Q: What is the target, and where is the site?

A: It is a DUF306 domain-containing protein from Aquitalea. The site consists mostly of strands and adjoining loops.

Q: Here is the target sequence: MSTGRSVRSQRMRHFWLPVLVLGWLTGCASAPPATPADKPQGWQAPRDLASLEGRWQQVDAGKDQPYRLEFAAGRVHASAGCNGLGGVVSLEQGLLKTGAMMSTLMACPPPLDERERSLSQLLSAQPRLVVQGNRLQLQAGTDRLEFQREDSHGGS

And the starting 93-residue minibinder: SLEEDEEEVEEFYRRVEAEEPISDEELDRAVEVQARVLRAQNPGKPVYIGGLLREPKPGQKLTDEEIDEAIESFLYFELRDMVEAAAARKAAQ

The two are predicted to dock like this:
Amino acid sequence: MSTGRSVRSQRMRHFWLPVLVLGWLTGCASAPPATPADKPQGWQAPRDLASLEGRWQQVDAGKDQPYRLEFAAGRVHASAGCNGLGGVVSLEQGLLKTGAMMSTLMACPPPLDERERSLSQLLSAQPRLVVQGNRLQLQAGTDRLEFQREDSHGGS
Amino acid sequence: SLEEDEEEVEEFYRRVEAEEPISDEELDRAVEVQARVLRAQNPGKPVYIGGLLREPKPGQKLTDEEIDEAIESFLYFELRDMVEAAAARKAAQ
Repeated sequence: MSTGRSVRSQRMRHFWLPVLVLGWLTGCASAPPATPADKPQGWQAPRDLASLEGRWQQVDAGKDQPYRLEFAAGRVHASAGCNGLGGVVSLEQGLLKTGAMMSTLMACPPPLDERERSLSQLLSAQPRLVVQGNRLQLQAGTDRLEFQREDSHGGS
Repeated sequence: SLEEDEEEVEEFYRRVEAEEPISDEELDRAVEVQARVLRAQNPGKPVYIGGLLREPKPGQKLTDEEIDEAIESFLYFELRDMVEAAAARKAAQ
């Protein structure tokens, strides 16, 4: 049993690290303000629904079964691994607007029943949708889901 | 008419089962007609195909157009997957 937090540091003897830490603190100047010439390659609103077309799988599910999304023909299909949900979608000022959704009525074993309800609630909350390359995030309040585009070419 | 729509949908399923090519326009048409058939067979009720409409907000009344859009959106993925599976089986022969 570890007897405390100091036990783990004794093995390495990193006391000369305080000099490096001081250097980090004093040497970490703010990045220059180069906004006009150095546009960030961050998360952006998607250009249009067509740019989202295809299948997406959740990457931040931890130990849970990943959510799946598919966009096609102005529609979304979503699944938490049990029922499929389908509805019309639009993008309005960076928000994903879903219409009424129809789904199958299979009885989902826990925790899939709760995860499906959570997915449906998030999609109905008009979440913000942002993209970065082959990654997509849905954000509503404090809820955040991140997806990666499934590779239709077989991955690698 | 309902009878004519039902015949059109039956022909679509026959062509899928026979692994005949289905264009995007033919798929869109089949989705529209099948949705219309389901609505006509289930007046004043949630669509009976083993499914449930989920409203964007609890208790929100949906227009006929919103209901149709939900049914068509669900059917699109179901029917498209059938068409793609049939095409994949044909290509593997």

How do they meet?

A: The binder's third helix lies across target residues including R75 and M102, while a binder strand pairs with the target around S103. All structures and binding changes here are computed, with none measured in a lab.

Q: Binder D28, in the second helix, has no steady target contact. If we make D28E, do we lose predicted affinity?

A: No, we gain it. E28 forms a salt bridge with target R75, probably thanks to its extra reach, although binder E84 loses its bridge to target R55. This becomes the parent sequence, on which further steps build.

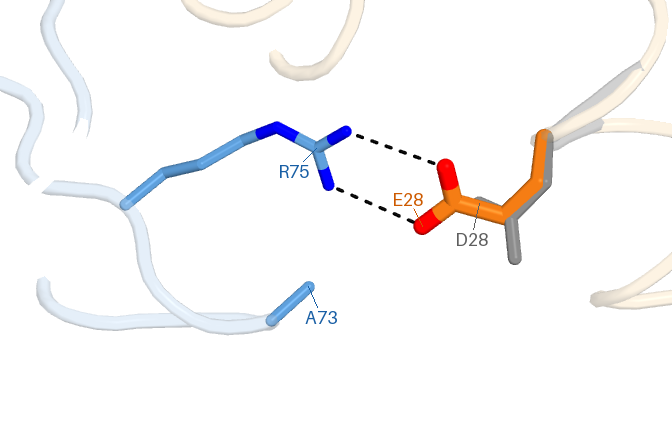
D28E near target A73 and R75, with the old side chain gray, the new one orange and target residues blue. Throughout, dashed lines are the polar contacts of just the one model drawn; a bond that most other predictions lack is treated as absent in the text.

Q: Y76, in the binder's third helix, rests against target A73 and R75. Evaluate the effect of Y76Q on affinity.

A: Predicted affinity decreases sharply, and no reliable pose emerges. Glutamine probably cannot replace the ring's broad packing surface.

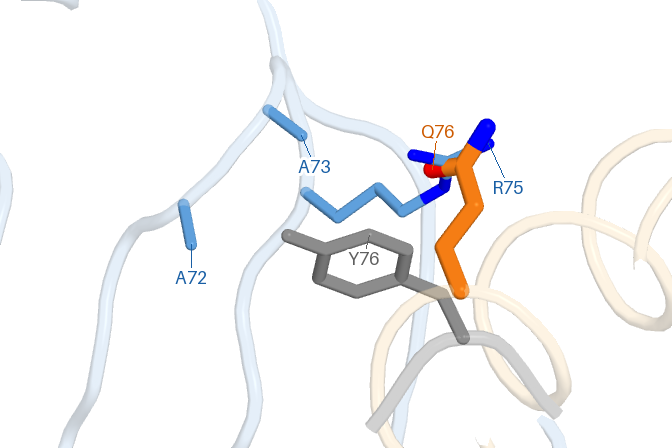
Y76Q beside target A72, A73 and R75.

Q: E78, on the same helix, makes no lasting target contact. Is this binder improved by E78D?

A: It appears not; predicted binding is about the same. The pose shifts, but D78 also finds no steady partner, so the acid's length seems unimportant. The parent sequence stays.

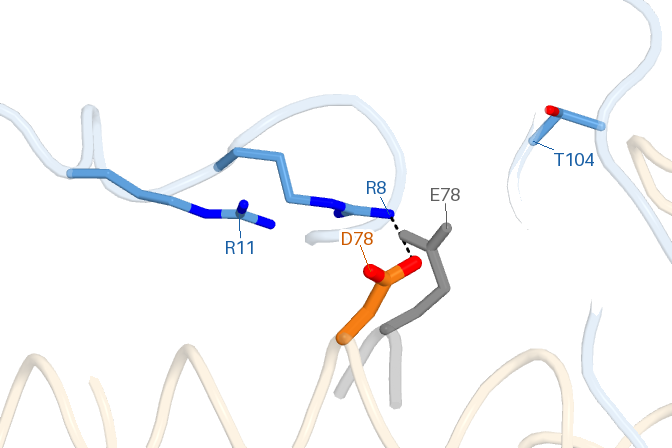
E78D with target R8, R11 and T104.

Q: In the binder's strand, L52 pairs with target S103 and touches L105, while L53 grazes A100, M101 and M102. How does binding shift, if at all, with L52F+L53I+Y76F?

A: It doesn't shift appreciably in the prediction, so none is kept. F52 retains the pairing and packing, I53 meets target M102, and binder G50 gains a backbone hydrogen bond to target L105. F76 covers target A72, A73 and R75, suggesting the ring matters more than the hydroxyl.

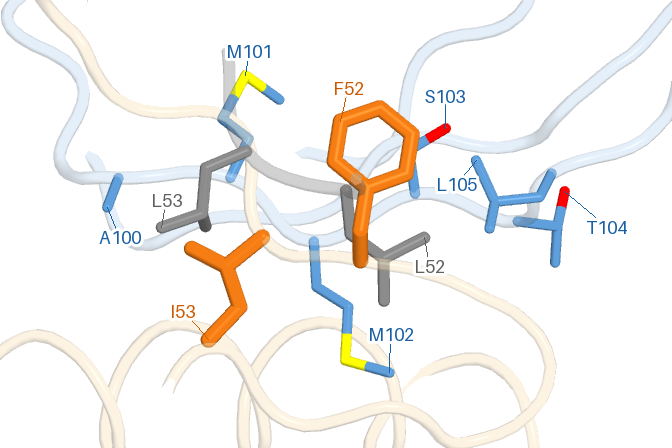
L52F+L53I along target A100 to L105.

Q: Binder Y13, E78 and M82 all lack steady target contacts. If we make Y13H+E78D+M82V, do we lose affinity?

A: Yes, predicted affinity falls steeply, leaving no trustworthy pose. Contacts don't explain this. E78D alone is tolerated, so the other replacements, or the combination, may disturb the binder's fold.

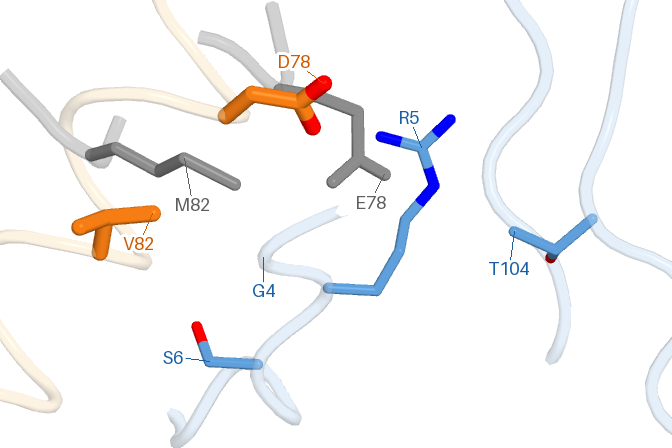
E78D+M82V with target G4, R5, S6 and T104.

Q: Binder E28 bridges to target R75, and R80 bridges to target E70 while near the like-charged R55. Evaluate E28M+E78Y+R80Q.

A: Computed affinity decreases greatly, with no dependable pose. Removing the charges behind two salt bridges is a plausible cause, though E78Y may contribute.

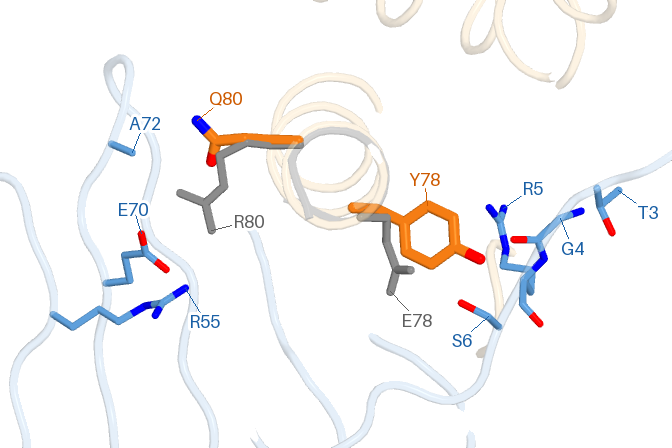
E78Y+R80Q with target residues including R55, E70 and A72.

Q: Binder A70 sits on target A100, F74 covers M102, S103 and T104, and L53 makes only glancing contact. Is the binder improved by L53H+A70V+F74L?

A: It appears not; predicted binding worsens greatly. The pose shifts, H53 has no steady contact, V70 touches target A100 and M102, and L74 lies on L85, G86 and M102. Reshaping this hydrophobic cluster may spoil its fit, but no single replacement can be blamed.

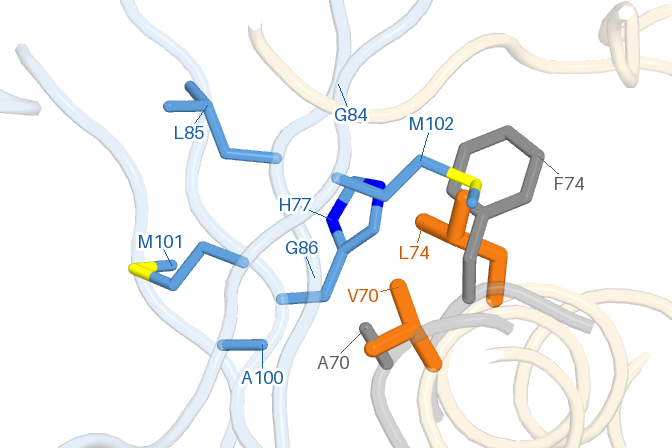
A70V+F74L near target L85, G86, A100 and M102.

Q: Binder loop residues V47 and I49 have no steady contacts in the parent sequence. S73 touches target R75 and G87 and hydrogen-bonds to the V88 backbone. How does binding shift with V47I+I49P+S73A?

A: It shifts upward in the prediction, giving a new parent sequence. The pose adjusts, I47 brushes target L105, P49 brushes M102, and A73 packs against R75, G87 and V88. Alanine may suit this close approach, and proline may stiffen the loop, but their contributions can't be separated.

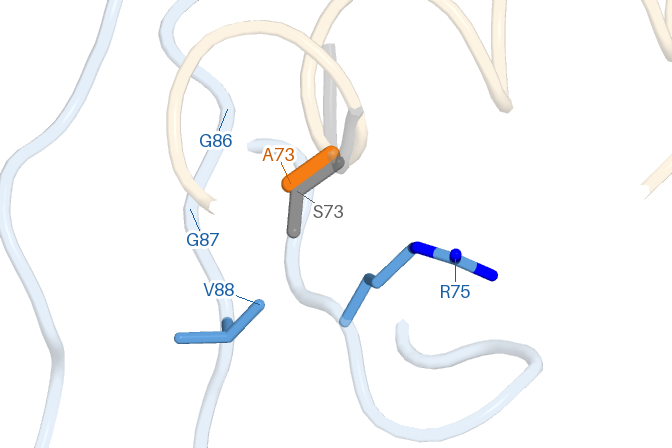
S73A against target R75, G86, G87 and V88.

Q: Binder Y48 now leans on target M102, G50 skims M102 to T104, and A70 sits on A100. If we make Y48R+G50A+A70G, do we lose affinity?

A: Yes, modelled affinity falls. R48 loses its contact, while A50 and G70 only graze the target. Binder L53 gains packing on target M102, but L52 and R54 lose hydrogen bonds to target S103 and M101. Weaker packing may loosen the strand pairing.

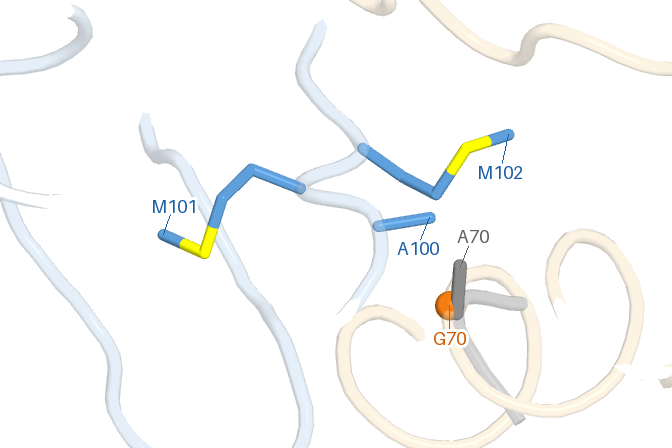
A70G near target A100, M101 and M102.

Q: Binder L53 only lightly touches target A100 to M102. Evaluate L53S.

A: Predicted affinity decreases. S53 has no steady contact and the pose moves. Binder R54 loses its hydrogen bond to target S103 and its bridge to E116, and binder P56 leaves target A100. A hydrophobic side chain here probably steadies the strand, consistent with the earlier variant containing isoleucine.

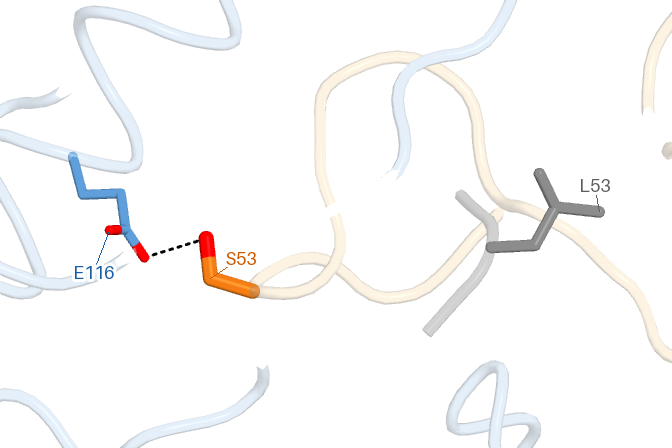
L53S with target E116.

Q: Binder R54 pairs with the target's M101 backbone, hydrogen-bonds to S103 and bridges to E116. Is the binder improved by R54L?

A: It appears not; predicted binding hardly changes, and R54 stays. L54 packs on target A100 and M102. Binder L52 loses its pairing with target S103, but binder G51 pairs with target L105. The new contacts may offset the lost ones.

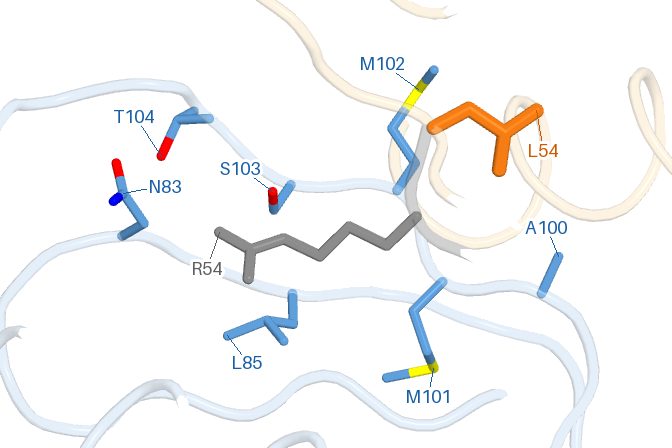
R54L near target L85 and A100 to T104.

Q: Binder F77 spans target E70, A72, R75, V76 and H77. R80 bridges to target E70, and P49 brushes M102. How does binding shift with P49S+F77R+R80E?

A: It shifts far downward in the prediction, with a different pose. R77 bridges to target E70 and hydrogen-bonds to H77, E80 has no steady partner, and S49 grazes V88 and M102. The new polar contacts probably cannot repay the loss of the ring's packing and the original bridge.

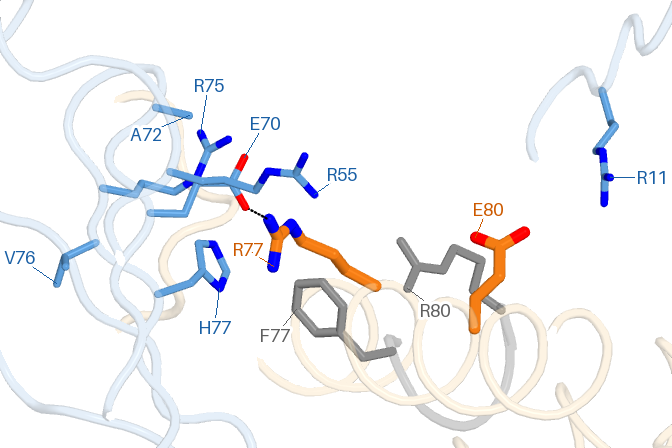
F77R+R80E near target R55, E70, R75 and H77.

Q: Binder K45 has no steady contact, while L52 and R54 pair with target S103 and M101. If we make K45F+L52E+R54N, do we lose affinity?

A: No, predicted affinity is kept, and the parent sequence stands. F45 finds no partner, and binder E69 leaves target V88. E52 and N54 preserve the pairing, and N54 hydrogen-bonds to target S103. Backbone bonding may explain why such different side chains serve.

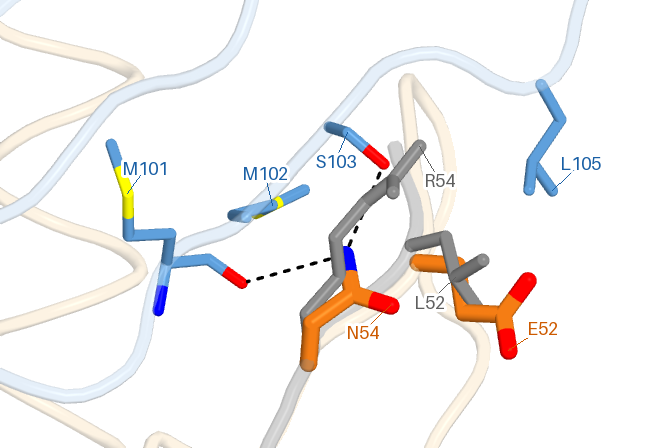
L52E+R54N along target M101, M102, S103 and L105.

Q: P46, in a binder loop, has no lasting target contact. Evaluate P46L.

A: There is no discernible effect on predicted affinity, so P46 stays. Leucine doesn't engage the target either, which likely explains the indifference.

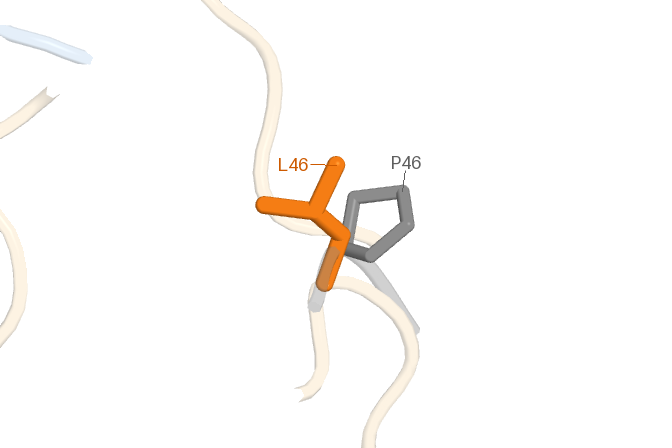
P46L, with no target residue close enough to be drawn.

Q: Binder G50 skims target M102 to T104, R54 bonds to M101, S103 and E116, and F77 spans the patch around R75. Is the binder improved by G50H+R54V+F77W?

A: It appears not; predicted binding worsens. H50 grazes target T104, and V54 keeps the M101 pairing but lacks the E116 bridge. W77 adds contact with target F71 and a hydrogen bond to the V76 backbone. Since position 54 tolerates other replacements, the loss of glycine or the bulkier ring may be responsible, though neither is tested alone.

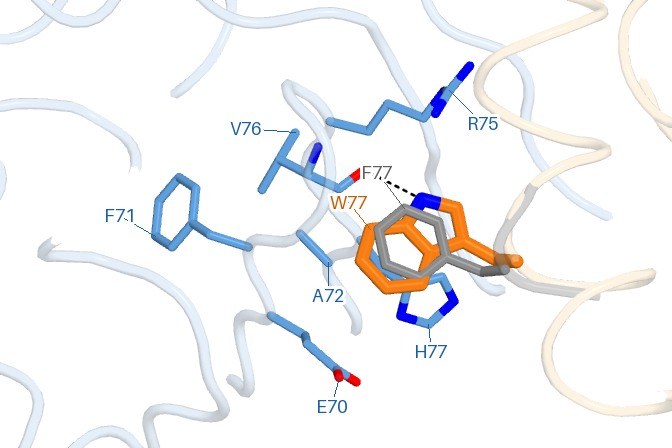
F77W over target E70, F71, A72, R75, V76 and H77.

Q: I71, in the binder's third helix, rests on target M102. How does binding shift with I71G?

A: It shifts downward in the prediction. G71 scarcely reaches target M102, and binder A73 leaves target V88, although binder F74 and Y76 gain some packing. Glycine likely removes hydrophobic cover and weakens the helix.

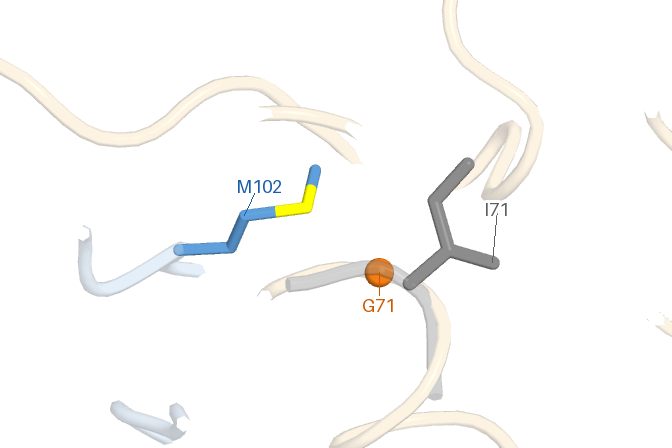
I71G beside target M102.

Q: Which design is best overall?

A: The one carrying D28E+V47I+I49P+S73A, predicted to bind far better than the start, with a confidently modelled interface.

Its sequence is: SLEEDEEEVEEFYRRVEAEEPISDEELERAVEVQARVLRAQNPGKPIYPGGLLREPKPGQKLTDEEIDEAIEAFLYFELRDMVEAAAARKAAQ

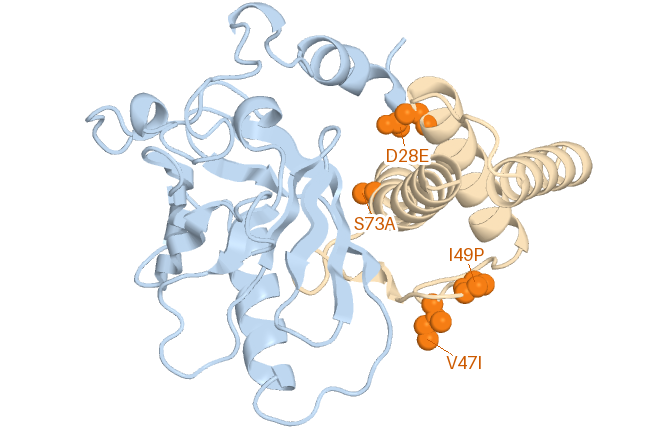
The final complex, with the target pale blue, the binder pale orange and side chains that differ from the start as orange spheres.

Q: What does this target want from a binder?

A: The predictions favor an aromatic ring at binder position 76 against target A73 and R75, and hydrophobic support from binder L53 and I71 near target M102. They favor glutamate at binder position 28, long enough to reach target R75. On evidence from combined replacements only, they also favor binder Y48, G50, A70, F74 and F77, a small A73 with I47 and P49, and R80 facing target E70.

Binder positions 52 and 54 pair with the target's backbone and accept varied side chains, while position 46 seems permissive. The predictions argue against making positions 53 or 76 small or polar, putting glycine at 71, stripping both salt bridges at 28 and 80, or assuming that residues without target contacts are free to change.